# Interface mutations in a nanobody designed against thymidylate kinase

The target was thymidylate kinase from Synergistota, an enzyme that phosphorylates dTMP to dTDP.

Target sequence: MFITLEGIDGCGKSTQARMLYEALGGSRGAVLTREPGGWEGGAALREAVLGGTLRHPWSELFLFLLDRAEHAARVITPALEAGTHVVCERYHDSTLAYQVWGRGMPFGPVRDAALLAAFPKPDVTVLFDIDPELALSRVAKRGKPDAFEGEGLAFMRRICEGYRELASKDMERWLVVECGGRTAEDIFSETRRRLMDKGLAL

Starting nanobody sequence: EVQLVESGGGVVQPGRSLRLSCAASGFTVWNYEYHWVRQAPGKGLEWIGNILWKGKTWYNPSLKSLVTISRDDSTNTLYLQMNSLRAEDTAIYYCARFNMHELYFDYWGKGTLVTVSS

The predicted pose of the binder on its target:
Amino acid sequence: MFITLEGIDGCGKSTQARMLYEALGGSRGAVLTREPGGWEGGAALREAVLGGTLRHPWSELFLFLLDRAEHAARVITPALEAGTHVVCERYHDSTLAYQVWGRGMPFGPVRDAALLAAFPKPDVTVLFDIDPELALSRVAKRGKPDAFEGEGLAFMRRICEGYRELASKDMERWLVVECGGRTAEDIFSETRRRLMDKGLAL
Amino acid sequence: EVQLVESGGGVVQPGRSLRLSCAASGFTVWNYEYHWVRQAPGKGLEWIGNILWKGKTWYNPSLKSLVTISRDDSTNTLYLQMNSLRAEDTAIYYCARFNMHELYFDYWGKGTLVTVSS
């Protein structure tokens, strides 16, 4: 099963990803990965796209798509073909949420560009939905902010709106999990149950 | 420098128990996924089980009732407890660290020999 995890920074996505990976048997049952930079040699590309030096919004998009092409070819597709689950933090829906709603890029052209390489489609996408103000307060301790973390509250609100809009249009693929005021264990218990209802064997 | 060193092997009688250790150095042990693997004479590698960063364990179904993997973060040491040992448990036992970014085992111990004999 190809499972993608989505949400703004500070939503607890990384903790939930690790909990799911452990529940699937670790490396024996799943690949835990992320975008950008989730492949050998991807660290330099992650620095280039998140480092805040790009001027043109399309440059940002093209680097994310380059990263996804290598990531899919090297990590995602081989794991799925081997019958291994993939748990991926951020994927196609992050590109739409951040580039379209966040940066104001046109939906049609961005979607079409992102589809050119026939990337693997997620079986299930989990949105960890959280108040942007709460999420932003959690991000403050990461040292140097990336190109997106430095944009502030209004940007993060547009991203949340984008995720909610995307999820509303495809409720078969999406699971929306409310995260505010809950423990990681409580959030995971709900997420696990709903993934099992979607056919994940745990 | 990252190292994994197994110890606790030796000759043991059938039906006895044995605990193997894997001492990790050059990094903190709690932040990684570790596996125990064995190789019997003339055989391929057999996966025994793993231990994950929050301490959850998974086992080879054929060995599940006979083995326990644990971790002591204060000593950077992993353990493999083996019970009711049989002659077919004679093998070289390895611990290995999984690199989840590169998707392979990046560090292996040298192995420790366990011989189950009367």

The target site comprised a helical stretch from Arg18 to Leu24, the loop from Gly25 to Arg28 and a strand carrying Val31 and Leu32, with Glu40, Val75 and Glu185 nearby. Numbering ran sequentially along each chain and did not follow an antibody scheme.

All structures and binding effects described here were computed, and would require experiments to confirm. Each candidate was compared with its parent, the best design up to that point.

## Candidate 1: L52F and E102L

The calculation disfavored L52F with E102L. In the parent, CDR2 residue Leu52 lay against target Glu22 and Gly26, while CDR3 residue Glu102 sat near the like charge of target Glu40. The candidate had no reliable pose. Phenylalanine may have fitted poorly enough to outweigh any relief of repulsion, but the mutations were not separated.

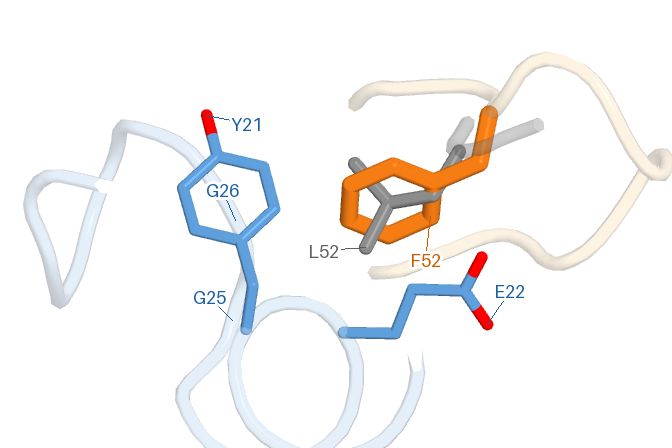
L52F beside target Tyr21, Glu22, Gly25 and Gly26, with the old side chain gray, the new one orange and target residues blue. Dashes in these pictures mark polar contacts in a single prediction; the discussion ignores those that don't recur across predictions.

## Candidate 2: M100V

M100V was favored by the calculation and carried forward. In CDR3, Met100 had contacted target Leu32, whereas Val100 packed against both Tyr21 and Leu32. The compact, branched side chain probably suited this hydrophobic patch better than flexible methionine.

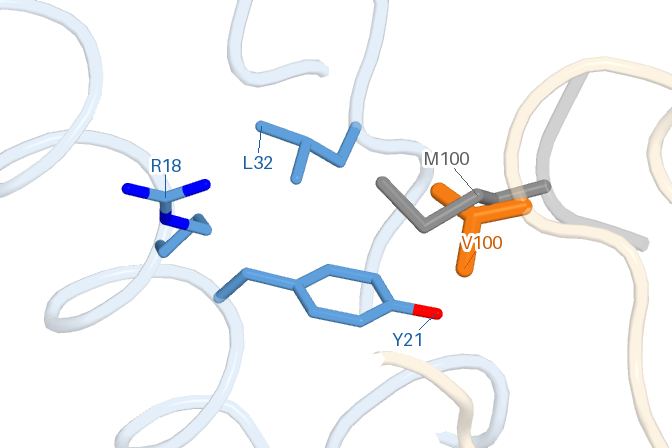
M100V with target Arg18, Tyr21 and Leu32.

## Candidate 3: L52K

L52K was strongly disfavored. Nanobody Leu52 had rested on target Glu22 and Gly26, and with lysine no dependable binding mode emerged. Although Glu22 offered an opposite charge, the position seemed to call for a nonpolar side chain of leucine's shape.

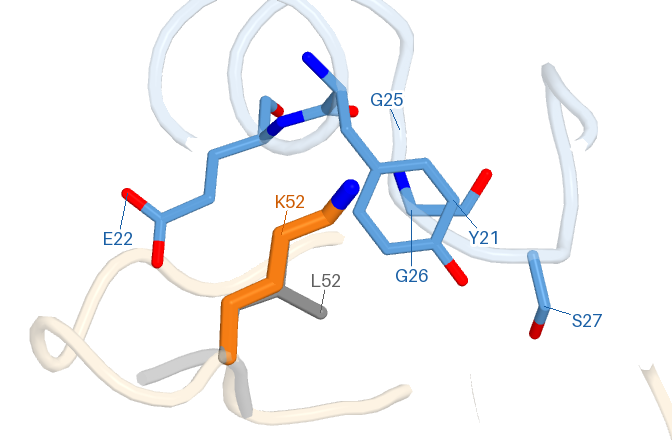
L52K overlaid on the parent's pose, with target Tyr21, Glu22, Gly25, Gly26 and Ser27.

## Candidate 4: E33V and W53I

Together, E33V and W53I were heavily disfavored. Glu33 in CDR1 had hydrogen-bonded to target Tyr21 and to the side chain and backbone of Ser27. Trp53 in CDR2 had covered target Arg18, Tyr21, Glu22 and Leu32. Valine's side chain could not form hydrogen bonds and isoleucine offered less surface, so either could explain why the candidate's placement was uncertain.

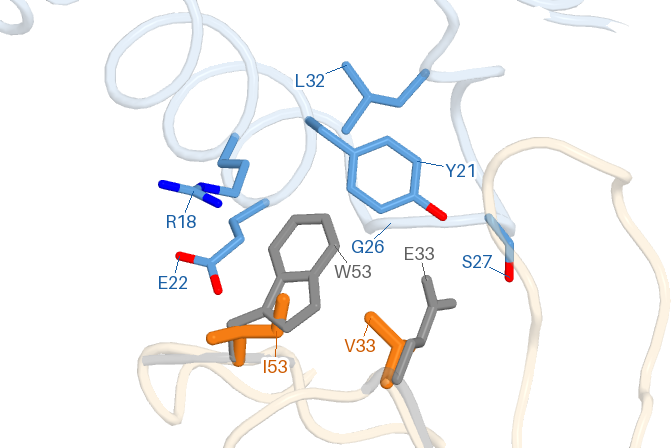
E33V and W53I on the parent's pose, with target Arg18, Tyr21, Glu22, Gly26, Ser27 and Leu32.

## Candidate 5: W53Q and F98H

The calculation strongly disfavored W53Q combined with F98H. Glutamine replaced the broad ring of nanobody Trp53, and the more polar histidine replaced CDR3 Phe98, which had leaned on target Ser27. Lost packing was a plausible cause, although there was no trustworthy model of the complex to inspect.

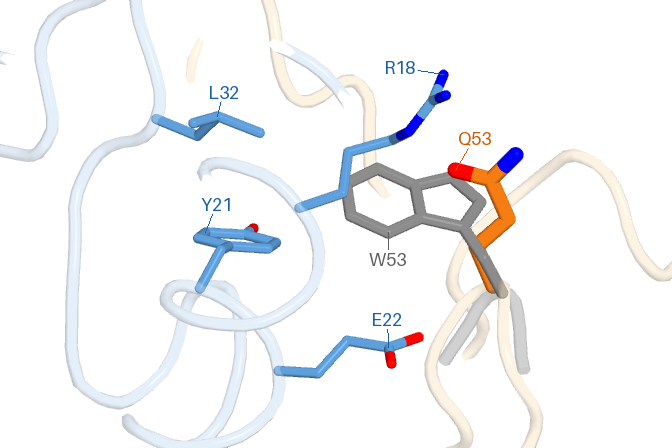
W53Q on the parent's pose, with target Arg18, Tyr21, Glu22 and Leu32.

## Candidate 6: L103I

L103I was neither favored nor disfavored to any clear degree, and the parent was kept. Leu103 in CDR3 had touched target Val31 and Val75, while Ile103 reached only Val75. This suggested some tolerance for a similarly sized aliphatic residue.

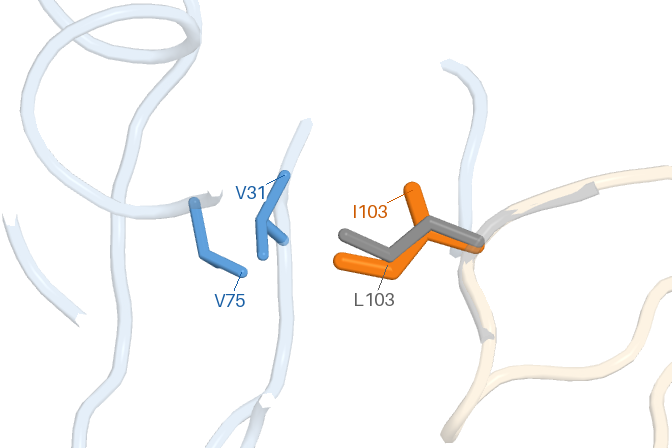
L103I with target Val31 and Val75.

## Candidate 7: L52Y and L103Y

Pairing L52Y with L103Y was disfavored by a wide margin. Nanobody Leu52 had fitted against target Glu22 and Gly26, and Leu103 against Val31 and Val75. The candidate could not be placed reliably, perhaps because tyrosine was too bulky at one or both positions.

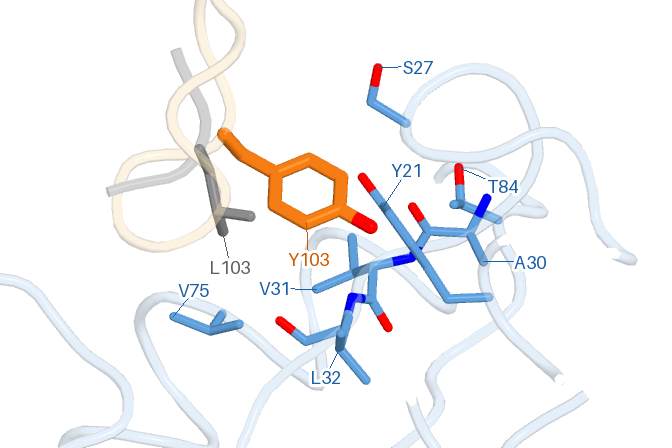
L103Y on the parent's pose, with target Tyr21, Ser27, Ala30, Val31, Leu32, Val75 and Thr84.

## Candidate 8: E33D and K56Y

E33D with K56Y was strongly disfavored and left the binding mode unresolved. Aspartate kept the charge of nanobody Glu33 but, being a methylene shorter, may not have reached target Tyr21 and Ser27. Replacing CDR2 Lys56, which had lain against target Glu22, could also have contributed.

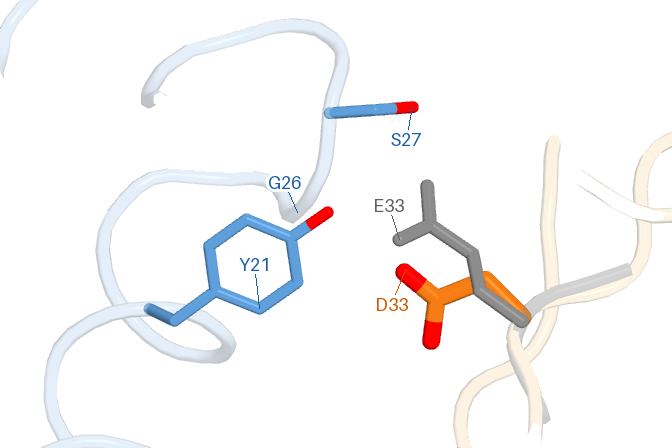
E33D on the parent's pose, with target Tyr21, Gly26 and Ser27.

## Candidate 9: K54R and H101E

The calculation favored K54R with H101E, and both joined M100V in the parent. Arg54 in CDR2 preserved lysine's packing and backbone hydrogen bond with target Glu22, and added contact with Met19 and a salt bridge to Glu185. Neither histidine nor glutamate at CDR3 position 101 engaged the target consistently. Arginine's longer reach offered a plausible explanation, but its effect was not isolated.

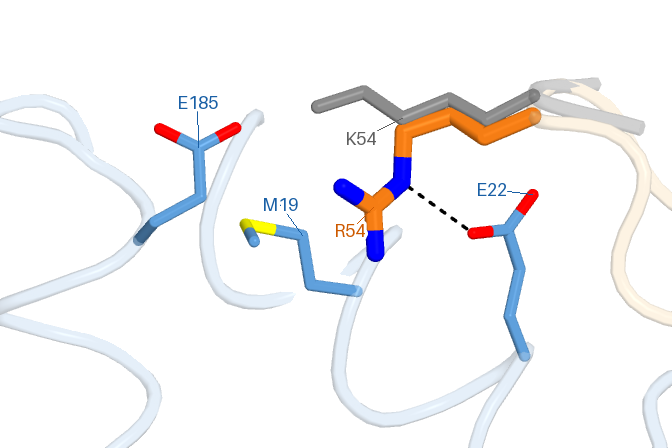
K54R with target Met19, Glu22 and Glu185.

## Candidate 10: L52H and K56R

L52H plus K56R was heavily disfavored, with no well-defined complex. Both original nanobody residues had contacted target Glu22, and Leu52 also Gly26. Because K56R conserved the charge, the polar ring at position 52 seemed the likelier cause, though this remained an inference.

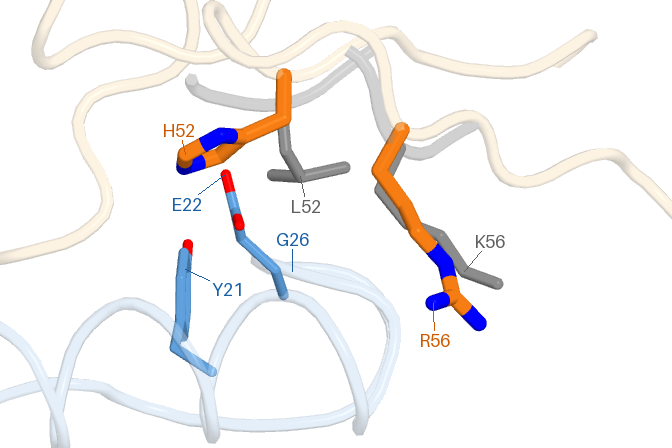
L52H and K56R on the parent's pose, with target Tyr21, Glu22 and Gly26.

## Candidate 11: V100M

The reversion V100M was disfavored, so valine stayed. Nanobody Met100 touched target Tyr21 but no longer Leu32, and nanobody Trp53 lost its contact with Leu32 as well. As in candidate 2, valine appeared better able to bridge these target residues.

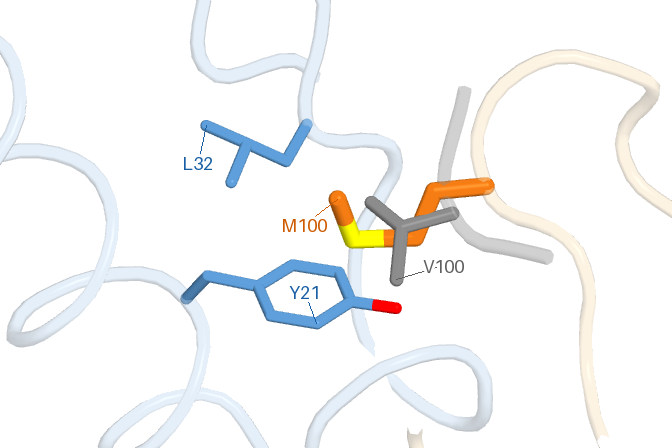
V100M with target Tyr21 and Leu32.

## Candidate 12: Y34M and E102R

Y34M with E102R was favored, and this candidate became the parent. CDR1 position 34 had no persistent target contact before or after, and nanobody residue 102 only grazed target Glu40 in either form. Nanobody Leu52 exchanged contact with target Gly26 for Tyr21, nanobody His35 lost its packing against target Arg28, and nanobody Arg54 lost its salt bridge to target Glu185.

These contacts did not explain the gain. A positive charge near target Glu40 may have helped, as may altered packing within the nanobody.

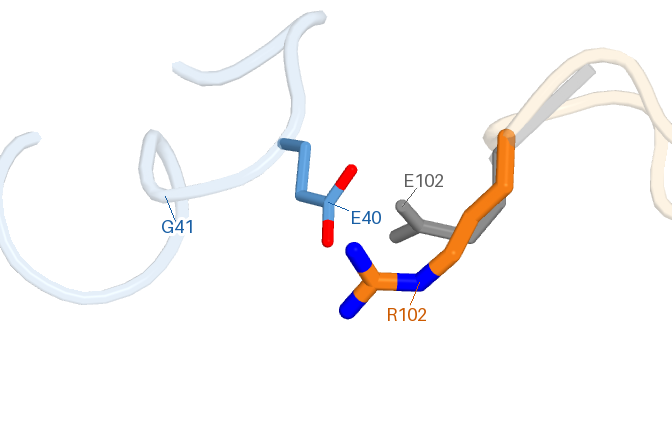
E102R with target Glu40 and Gly41.

## Candidate 13: L52H and V100W

The calculation strongly disfavored L52H with V100W and yielded no credible pose. Nanobody Leu52 had packed against target Tyr21 and Glu22, and Val100 against Tyr21 and Leu32. Tryptophan may have crowded this patch, but L52H, shared with candidate 10, might have been sufficient alone.

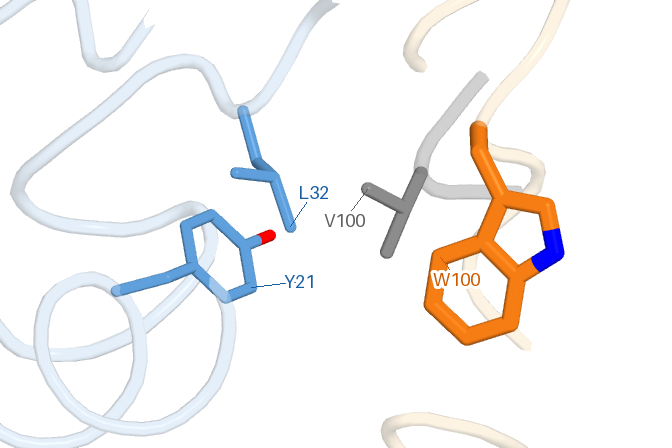
V100W on the parent's pose, with target Tyr21 and Leu32.

## Candidate 14: E33N and W53S

E33N together with W53S was disfavored by a large margin, and its position on the target was uncertain. Asparagine lacked the length and charge of nanobody Glu33, which had bonded to target Tyr21 and Ser27. Serine was probably too small to cover the surface beneath nanobody Trp53. Their contributions could not be separated.

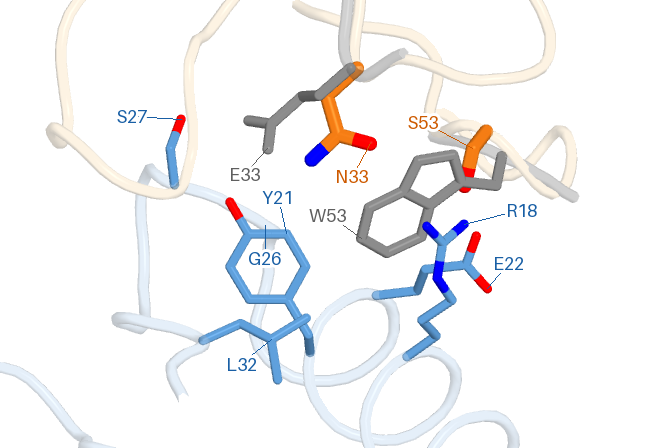
E33N and W53S on the parent's pose, with target Arg18, Tyr21, Glu22, Gly26, Ser27 and Leu32.

## Candidate 15: W53T

On its own, W53T was strongly disfavored. Nanobody Thr53 kept the backbone hydrogen bond to target Glu22 and added side-chain hydrogen bonding to it, but gave up tryptophan's packing against Arg18, Tyr21, Glu22 and Leu32. Nanobody Leu52 shifted from target Tyr21 to Gly26, and nanobody Arg54 lost the packing and salt bridge it had made with target Glu22. The added polar contact apparently could not replace a broad aromatic surface.

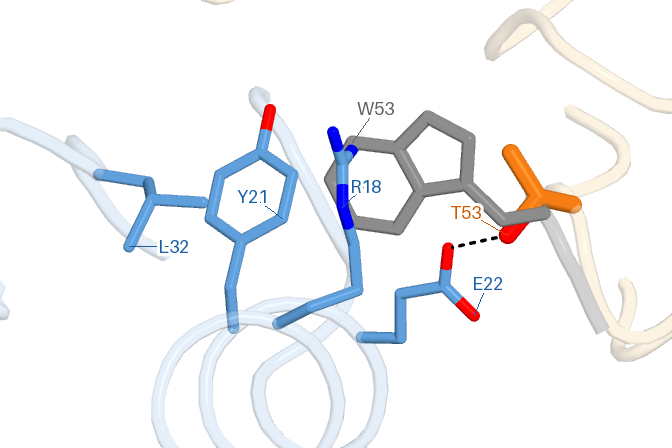
W53T with target Arg18, Tyr21, Glu22 and Leu32.

## Final design and preferences of the site

Candidate 12, carrying Y34M, K54R, M100V, H101E and E102R, was the best overall. The calculation strongly favored it over the starting nanobody and modelled its interface with confidence.

Final sequence: EVQLVESGGGVVQPGRSLRLSCAASGFTVWNYEMHWVRQAPGKGLEWIGNILWRGKTWYNPSLKSLVTISRDDSTNTLYLQMNSLRAEDTAIYYCARFNVERLYFDYWGKGTLVTVSS

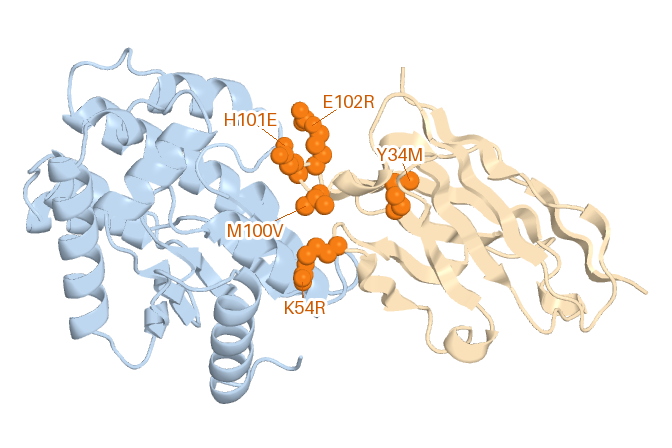
The final complex, with the target pale blue, the nanobody pale orange and side chains that differ from the start as orange spheres.

The predictions favored a binder organized around target Tyr21, Glu22, Ser27 and Leu32. Single mutations supported a broad aromatic tryptophan at binder position 53, a nonpolar leucine at 52 and a compact valine at 100. Evidence from paired mutations pointed to glutamate at 33, hydrogen-bonded to target Tyr21 and Ser27, and to arginine at 54 and 102, near acidic target residues. Binder position 103 accepted leucine or isoleucine against target Val75. Binder His35, Trp47, Asn50, Trp58 and Phe98 completed the contacts with the target helix and loop, but none was varied alone.

The changes to avoid, by these predictions, were shrinking binder Trp53, placing lysine at 52 and restoring methionine at 100. Rings at 52, bulky aromatics at 100 or 103 and shorter residues at 33 also appeared unfavorable, although each was examined only alongside another mutation.